Target, phosphoribosyl-ATP pyrophosphatase from Methylobacterium radiotolerans: MTAYTLADLAALVASRAGTDPATSYTAKLLSEGPAKAAKKLGEEAVEAAIAAVQGDKTGLRNEAADVLYHLVVLLWAGGVELDAVMAELERRTAQSGIAEKAARRPA

Starting antibody Fv: VH: QVQLQQSGAELVKPGASVKLSCKASGYNITYYIMYWVKQRPGQGLEWIGEILAVLDKINFNEKFKSKATLTVDKSSSTAYMQLSSLTSEDSAVYYCTRGLPMNYWGQGTLVTVSA VL: DIQMTQSPASLSVSVGETVTITCRASENFIVYAAWYQQKQGKSPQLLVYAYGNLKDGVPSRFSGSGSGTQYSLKINSLQSEDFGSYYCQHLYKNITTFGGGTKLEIK

The predicted pose of the binder on its target:
């Protein structure tokens, strides 16, 4: 076990979802409903974009971590498994060039 | 395809122990919480406890803390629940189920404790 | 300790009627709530999870609602396949609790 993965983060979020909201940020977010987690995700995504445009590497790394965290919290709140998201990404990257071209409109 | 396959029915004597298994396929058992649920004949569902192997985290219903032991064998992708000091009150169907939501359920294992 | 009260314990109804099943928890805060259907001799199956979301494939005649300490499952225009037992479930401070169940029988 040499690298931290999104699956590790998802397991951590799941383990904290049922804890005391007074002592766990994850539990607090979930207790306030999915709209709160969605708002935080949007805020962090904007901050990441700003950091990227400004060439702020440290800021981008930190905001990207916040984006991944809040995305995973939102997936848990919505009952969407990380594996399902990864399967959808895999499906898209496996789509043939011929099928992709057939689905596009000529310019 | 996520599937949970439970071990077969058990007929055991009072005072004995039994070890029930739940084999997971179609996913990595270490990253998802595995729950165990008891259902006595004609009765409702009762949460026993849960295990999250990647974090070595186990939570129990206090009622079952001294009754049940939960483990996961990662190499065989199998969760186990051992029930000790069996009495007639332990006669029930026992389910394993994955995650929250509890979206995937094993078929159940009937345990009958009979003198 | 969290106490769950599910009502009614049993209900005899006809196809086409509307049914409401209610769960009330003894604590003011619930992190997660869900509803399960169990047919005789079968494993429980998820119907409704967190914040009233329907599991994919569950008919729209089922709906979940509520917040805080009270949650309800409503079945509009009951169908013959809907007879069976129903259980609510909630999560608070790492404690998972099921309601006592509601047996839904044909009149």
């Amino acid at each position: 076990m040499t690298a931290y993965t999104l699956a590790d983060l998802a397991a951590l979020v799941a383990s904290r979802a049922g804890t005391d909201p007074a002592t766990s940020y994850t539990a607090k977010l979930l207790s306030e409903g999915p709209a709160k987690a969605a708002k935080k995700l949007g805020e962090e995504a904007v901050e990441a974009a700003i950091a990227a445009v400004q060439g702020d590497k440290t800021g981008l790394r930190n905001e990207a971590a916040d984006v991944l965290y809040h995305l995973v919290v939102l997936l848990w709140a919505g009952g969407v498994e990380l594996d399902a998201v990864m399967a959808e990404l895999e499906r898209r990257t496996a789509q043939s060039g011929i099928a992709e071209k057939a689905a596009r409109r000529p310019a | 395809q996520v599937q949970l396959q439970q071990s077969g029915a058990e007929l055991v004597k009072p005072g004995a122990s039994v070890k029930l298994s739940c084999k997971a396929s179609g996913y990595n058992i270490t990253y998802y919480i595995m729950y165990w649920v008891k259902q006595r004949p004609g009765q409702g569902l009762e949460w026993i406890g849960e295990i999250l192997a990647v974090l070595d985290k186990i939570n129990f219903n206090e009622k079952f803390k001294s009754k049940a032991t939960l483990t996961v064998d990662k190499s065989s992708s199998t969760a186990y629940m051992q029930l000790s000091s069996l009495t007639s009150e332990d006669s029930a169907v026992y389910y394993c189920t994955r995650g929250l939501p509890m979206n995937y359920w094993g078929q159940g294992t009937l345990v009958t404790v009979s003198a | 300790d969290i106490q769950m009260t599910q009502s009614p314990a049993s209900l005899s109804v006809s196809v086409g009627e509307t049914v409401t099943i209610t769960c009330r928890a003894s604590e003011n805060f619930i992190v997660y709530a869900a509803w399960y259907q169990q047919k005789q001799g079968k494993s429980p199956q998820l119907l409704v999870y967190a914040y009233g979301n329907l599991k994919d494939g569950v008919p729209s005649r089922f709906s979940g609602s509520g917040s805080g300490t009270q949650y309800s499952l409503k079945i509009n225009s009951l169908q013959s396949e809907d007879f069976g037992s129903y259980y609510c479930q909630h999560l608070y401070k790492n404690i998972t609790t099921f309601g006592g169940g509601t047996k839904l029988e044909i009149k």

The site ran along a target helix from Ala7 to Ser15 and through the loop from Ala17 to Asp20. It also took in the stretch from Leu30 to Pro34, a helix end at Trp76, and the acidic Glu81 and Asp83. Antibody residues are marked heavy or light and numbered sequentially along each chain; unmarked residues are the target's.

Each candidate was compared with the parent sequence, the best design up to that point. All structures and effects on binding were computed by a prediction model, and none was measured.

## Candidate 1

Swapping heavy Lys57 to Glu was predicted to reduce affinity greatly. The lysine, in CDR-H2, had hydrogen-bonded to the backbone of Ser15. Glutamate cannot donate such a bond, which may explain why the model found no reliable placement for this candidate. The parent sequence stayed.

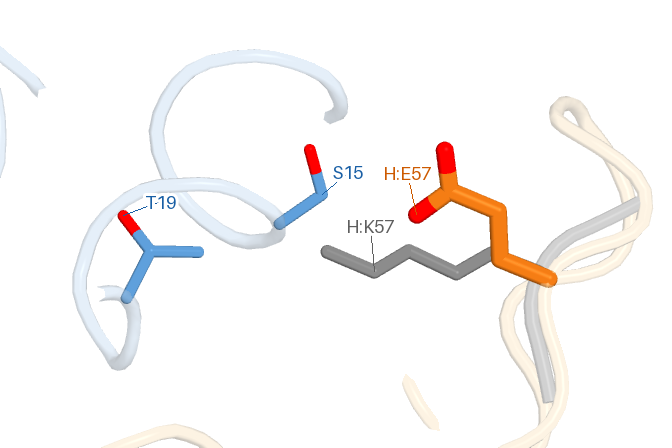
Heavy Lys57 to Glu, overlaid on the parent's pose near Ser15 and Thr19, with the old side chain gray, the new one orange and target residues blue. Here and below, any dashes link polar atoms that lie close in one sampled model; the description keeps to bonds found in a majority of the models.

## Candidate 2

For heavy Leu100 to Gln with light Ile30 to Gly, the model expected binding to rise. The glutamine, in CDR-H3, lay against Trp76 as the leucine had, while light position 30 made no lasting contact in either form. Light Tyr32 gained packing on Gly18, and light Phe29 left Pro21. Neither swap could be credited alone, and both entered the parent sequence.

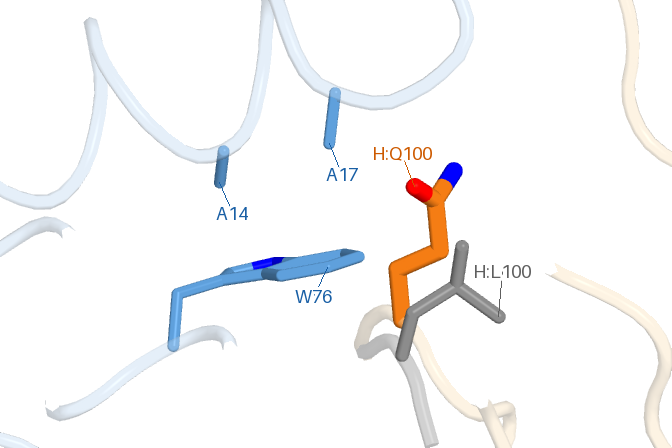
Heavy Leu100 to Gln, with Ala14, Ala17 and Trp76.

## Candidate 3

With heavy Tyr31 to Trp and light Tyr32 to Arg installed, the antibody was predicted to be a far inferior binder. Heavy Tyr31 had rested on Ala7 and Asp8, and light Tyr32 on Gly18 and Trp76. The new complex could not be modelled with confidence. Either the bulkier ring or the added charge may have fitted poorly, and both were dropped.

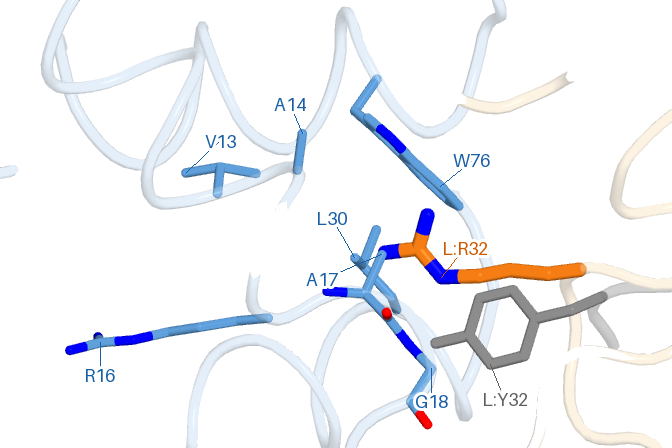
Light Tyr32 to Arg, overlaid on the parent's pose near Ala17, Gly18, Leu30 and Trp76.

## Candidate 4

Here is what heavy Arg98 to Gly did: it sharply lowered predicted affinity. Removing this CDR-H3 side chain removed the salt bridge with Glu81. Heavy Tyr104 now packed on Glu81, and heavy Tyr32 shifted its hydrogen bond to the Asp83 backbone, but heavy Leu55 left Leu12 and light Tyr32 left Gly18. The rearrangement apparently could not replace the charge pair, so the arginine was kept.

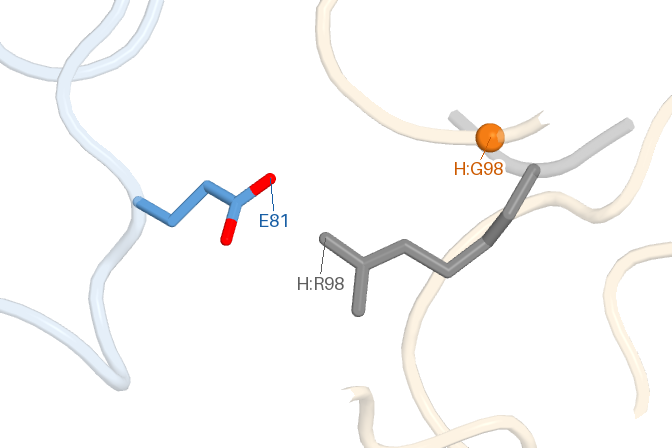
Heavy Arg98 to Gly, with Glu81.

## Candidate 5

Swapping heavy Leu52 to Lys and light Leu91 to Phe was predicted to reduce affinity severely. The leucines had sat against Ala11 and Gly18, respectively, and without them the binding position was uncertain. A charge beside an alanine methyl group and a ring against the loop were both plausible causes. Neither swap was retained.

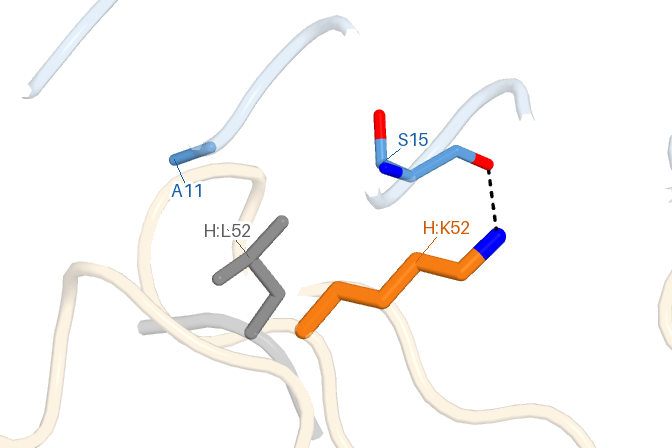
Heavy Leu52 to Lys, with Ala11 and Ser15.

## Candidate 6

For light Asn94 to Gly, the model expected binding to rise. This CDR-L3 position hydrogen-bonded to Gly18 backbone to backbone, so the bond survived the loss of the side chain. Light Tyr51 also gained packing on Trp76. Glycine's small size and conformational freedom may have let the light chain settle more closely. The swap joined the parent sequence.

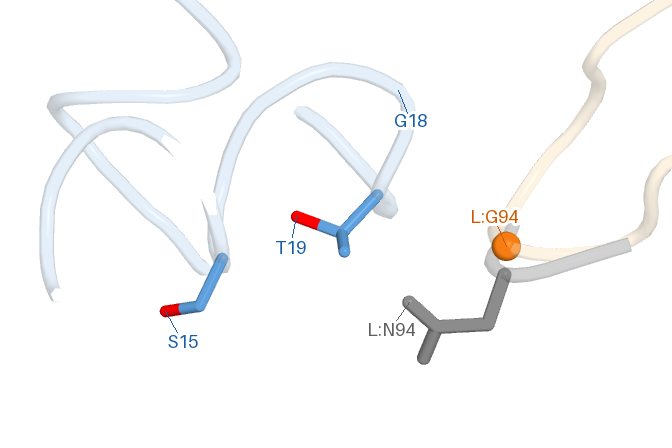
Light Asn94 to Gly, with Ser15, Gly18 and Thr19.

## Candidate 7

With light Tyr32 to Phe and light Tyr51 to Asn installed, the model predicted a much poorer binder. In the parent sequence, light Tyr32 packed on Ala17, Gly18 and Trp76 and hydrogen-bonded to the backbone at Gly18 and Ser31. Light Tyr51 bonded to the Leu30 backbone and covered Gly33, Pro34, Trp76 and Ala77.

One swap removed a hydroxyl and the other an aromatic ring, and no dependable pose emerged. Either loss could have been responsible, and both tyrosines stayed.

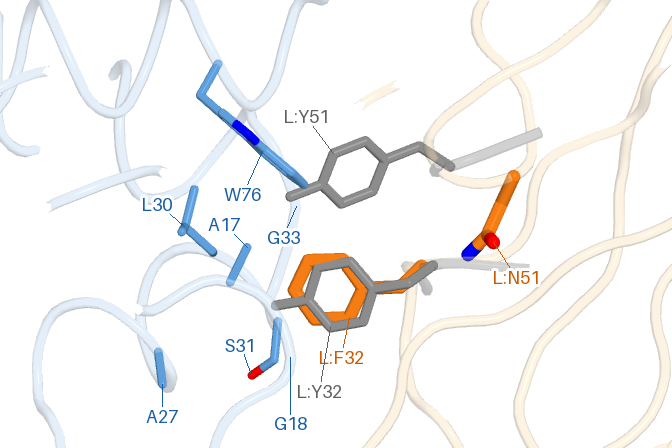
Light Tyr32 to Phe and light Tyr51 to Asn, with Gly18, Leu30, Ser31, Gly33 and Trp76.

## Candidate 8

Here is what light Leu91 to Phe did on its own: it lowered predicted affinity. The leucine had packed on Gly18, and the ring reached Ala17 as well. Extra contact was therefore no guarantee of improvement. A rigid ring perhaps matched this loop less well than a smaller, branched side chain, and leucine remained.

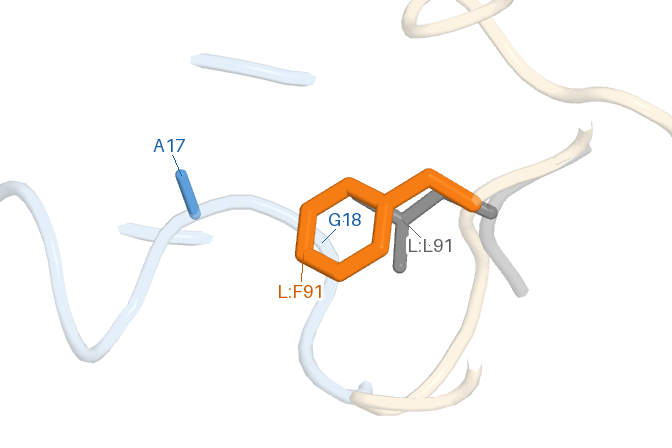
Light Leu91 to Phe, with Ala17 and Gly18.

## Candidate 9

Swapping heavy Tyr31 to Glu and light Lys93 to Ser was predicted to weaken binding greatly. The tyrosine had lain on Ala7 and Asp8; the lysine had packed on Asp20 and bonded to Gly18 through its backbone. The model could not settle on a complex. Adding an acid near Asp8 and removing a base near Asp20 could each have been unfavorable. Both swaps were discarded.

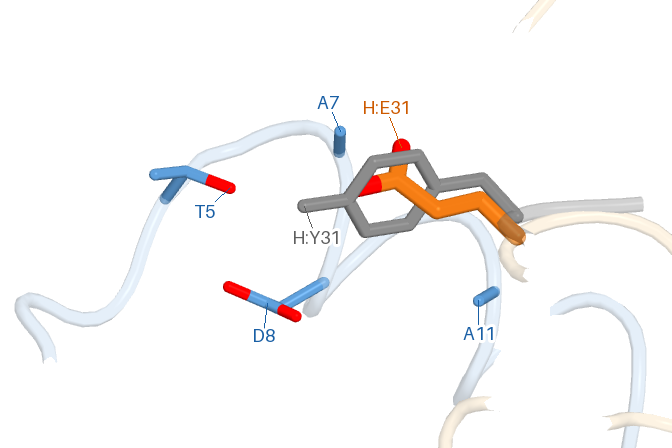
Heavy Tyr31 to Glu, overlaid on the parent's pose near Thr5, Ala7, Asp8 and Ala11.

## Candidate 10

For heavy Lys57 to Glu, now made in the updated parent sequence, the model expected binding to fall steeply. This time the glutamate traded the Ser15 backbone bond for a salt bridge with Arg16. Other contacts appeared, including heavy Ile33 on Ser15, but heavy Tyr31 left Ala7, heavy Leu52 left Ala11, and heavy Tyr32 lost its bond to Asp83. The new charge pair seemed to come at the cost of the heavy chain's wider fit, so lysine stayed.

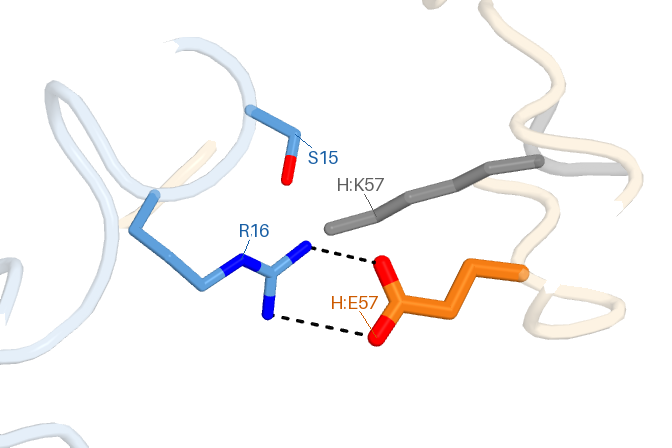
Heavy Lys57 to Glu, with Ser15 and Arg16.

## Candidate 11

With heavy Tyr31 to Asn and light Ile95 to Val installed, the antibody was predicted to bind far less well. Where the tyrosine had packed on Ala7 and Asp8, asparagine only grazed them and Ala11. Light position 95 had no persistent contact before or after. The lost ring was the likelier cause, although the pairing left that unproven. Neither swap was kept.

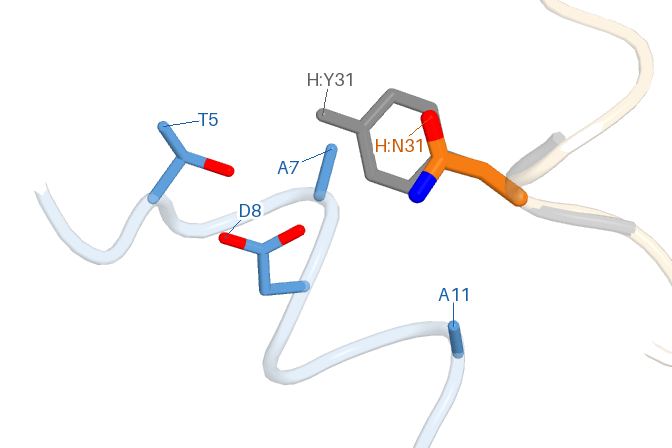
Heavy Tyr31 to Asn, with Thr5, Ala7, Asp8 and Ala11.

## Candidate 12

Here is what light Val31 to Gln with light Leu91 to His did: it cut predicted affinity heavily. The valine had packed on Ser31 and the leucine on Gly18, whereas the candidate had no trustworthy placement. Each swap put a polar group where a hydrocarbon had met the target, possibly without a bonding partner. The parent sequence was unchanged.

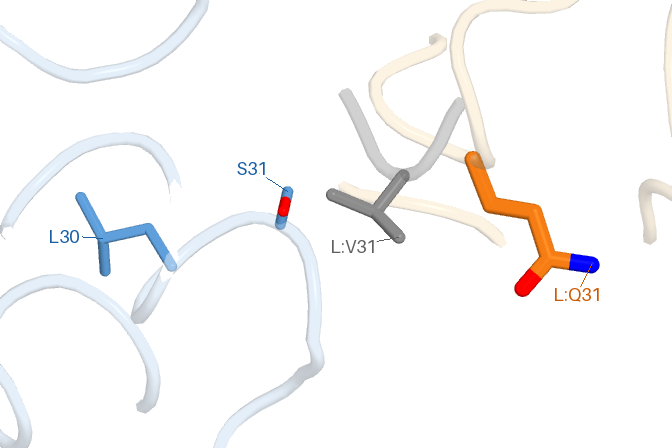
Light Val31 to Gln, overlaid on the parent's pose near Leu30 and Ser31.

## Candidate 13

Swapping heavy Val54 to Ala and heavy Arg98 to His was predicted to reduce affinity greatly. The valine had only brushed Asp8 and Ala11, and alanine brushed just Ala11. Histidine replaced the Glu81 salt bridge with a hydrogen bond, while heavy Tyr32 gained packing on Glu81. Because histidine is mostly neutral, the result agreed with candidate 4 in suggesting a need for charge here, though the alanine may have contributed. Both swaps were dropped.

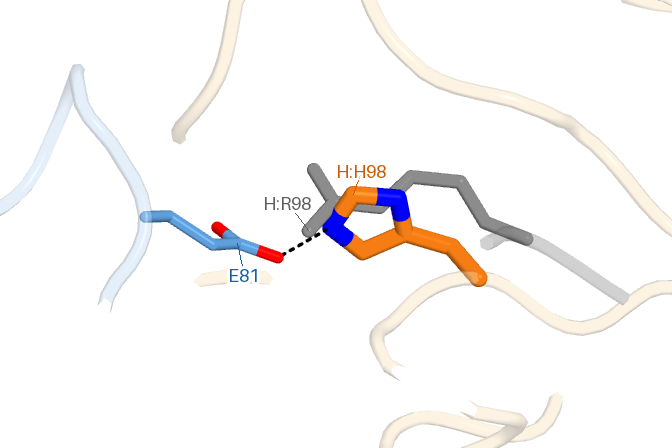
Heavy Arg98 to His, with Glu81.

## Candidate 14

For heavy Tyr31 to Arg, the model expected binding to fall. Arginine still packed on Ala7, and it formed a salt bridge with Asp8 in place of the tyrosine's packing there. Salt bridges exposed to water often gain little, and this one apparently did not make up for the flat ring against the helix. Tyrosine was retained.

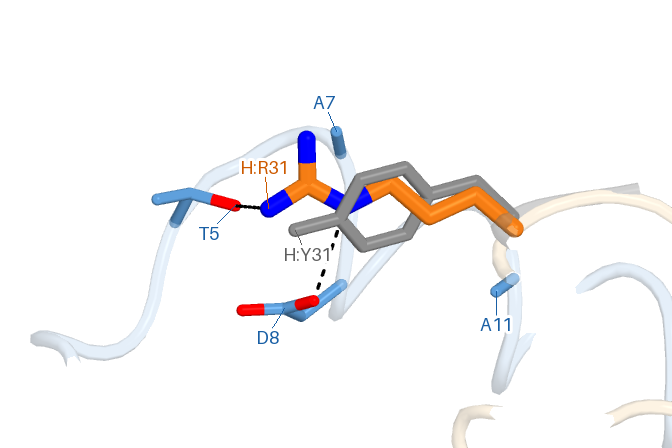
Heavy Tyr31 to Arg, with Thr5, Ala7, Asp8 and Ala11.

## Candidate 15

With heavy Leu52 to Tyr installed, the model predicted a far inferior binder. The leucine had packed only on Ala11; tyrosine added Ala14, Ser15 and a hydrogen bond to the Ala11 backbone. However, heavy Leu55 lost Leu12, and heavy Lys57 lost its bond to Ser15. The larger residue probably pushed its CDR-H2 neighbors off the helix, and leucine stayed.

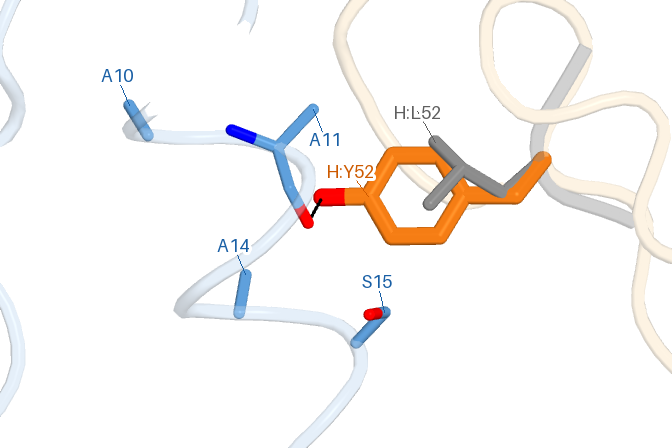
Heavy Leu52 to Tyr, with Ala10, Ala11, Ala14 and Ser15.

## Candidate 16

Here is what heavy Tyr27 to Arg with light Leu91 to Tyr did: it lowered predicted affinity by a wide margin. Arginine packed on Asp83, which heavy Tyr27 had scarcely reached, and the new tyrosine met Gly18 as leucine had. Meanwhile heavy Lys57 lost its Ser15 bond and light Tyr51 left Trp76. Candidate 8 cast suspicion on the ring, but the effects could not be separated. Neither swap was carried forward.

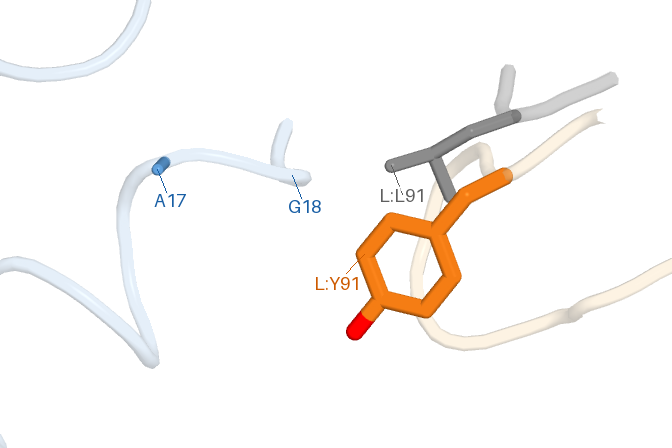
Light Leu91 to Tyr, with Ala17 and Gly18.

## Candidate 17

Swapping light Tyr92 to Ser was predicted to reduce affinity drastically. The tyrosine had made only glancing contact with Gly18, yet without it the pose became uncertain. Target contacts did not explain this; the ring may have supported the shape of CDR-L3. It remained in the parent sequence.

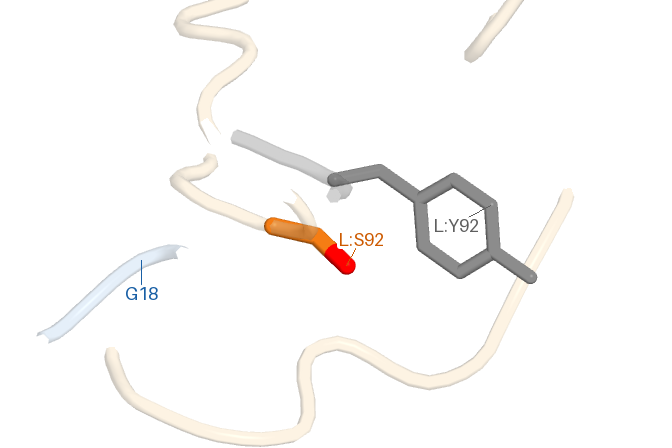
Light Tyr92 to Ser, with Gly18.

## Candidate 18

For heavy Tyr104 to Phe with light Lys93 to Trp, the model expected binding to fall a long way. Heavy position 104 skimmed Glu81 in both forms, and tryptophan kept the lysine's backbone bond to Gly18 and its packing on Asp20. These unchanged contacts offered no explanation, although losing positive charge near Asp20 was one possibility. Both swaps were discarded.

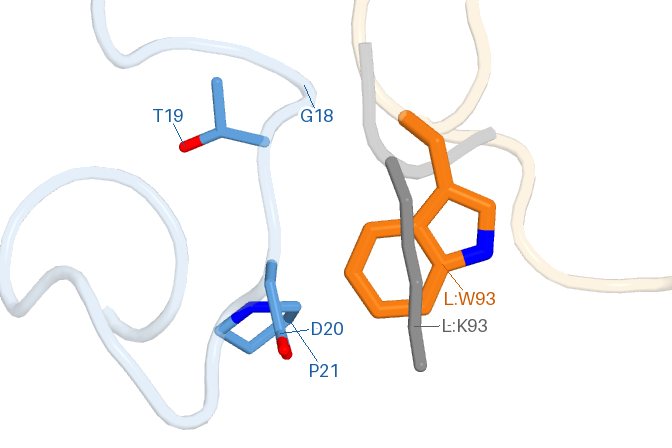
Light Lys93 to Trp, with Gly18, Thr19, Asp20 and Pro21.

## The resulting design

The best design was candidate 6, carrying heavy Leu100 to Gln, light Ile30 to Gly and light Asn94 to Gly. It was predicted to bind far better than the starting antibody, and its interface was modelled with confidence.

Final antibody Fv: VH: QVQLQQSGAELVKPGASVKLSCKASGYNITYYIMYWVKQRPGQGLEWIGEILAVLDKINFNEKFKSKATLTVDKSSSTAYMQLSSLTSEDSAVYYCTRGQPMNYWGQGTLVTVSA VL: DIQMTQSPASLSVSVGETVTITCRASENFGVYAAWYQQKQGKSPQLLVYAYGNLKDGVPSRFSGSGSGTQYSLKINSLQSEDFGSYYCQHLYKGITTFGGGTKLEIK

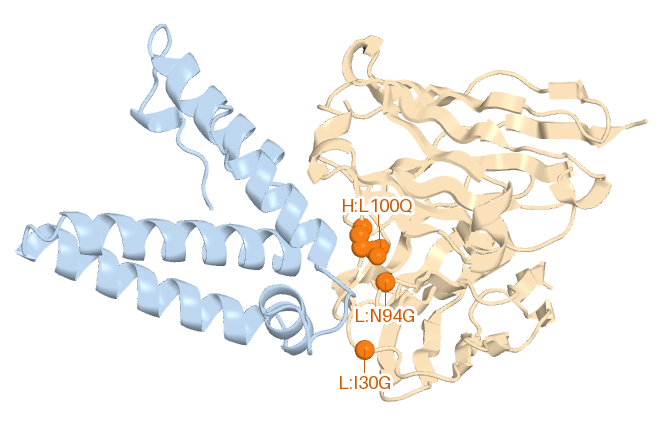
The whole final complex, with the target pale blue, the binder pale orange and side chains that differ from the start as orange spheres.

## What the target asked of a binder

Along the first helix, the predictions favored tyrosine at heavy 31 over Ala7 and Asp8, leucine at heavy 52 on Ala11, and lysine at heavy 57 to bond with the Ser15 backbone. At the acidic edge, they favored arginine at heavy 98 opposite Glu81. Heavy Leu55 on Leu12 and heavy Tyr32 on Asp83 completed these contacts, though neither was varied.

Around Trp76, the preferred design used heavy Gln100 and tyrosines at light 32 and 51, whose rings supplied packing and whose hydroxyls could bond to target backbone. All three were changed only in paired swaps. At the Gly18 loop, the predictions favored light Leu91, light Tyr92 and a backbone hydrogen bond from glycine at light 94, with weaker evidence for light Lys93 beside Asp20.

They disfavored rings at heavy 52 and light 91, an acid at heavy 57, and stripping the side chain from heavy 98 or the ring from light 92. New salt bridges to Asp8 or Arg16 did not repay what they displaced. Overall, the predictions favored keeping the existing packing and backbone bonds over adding bulk or charge to gain another contact.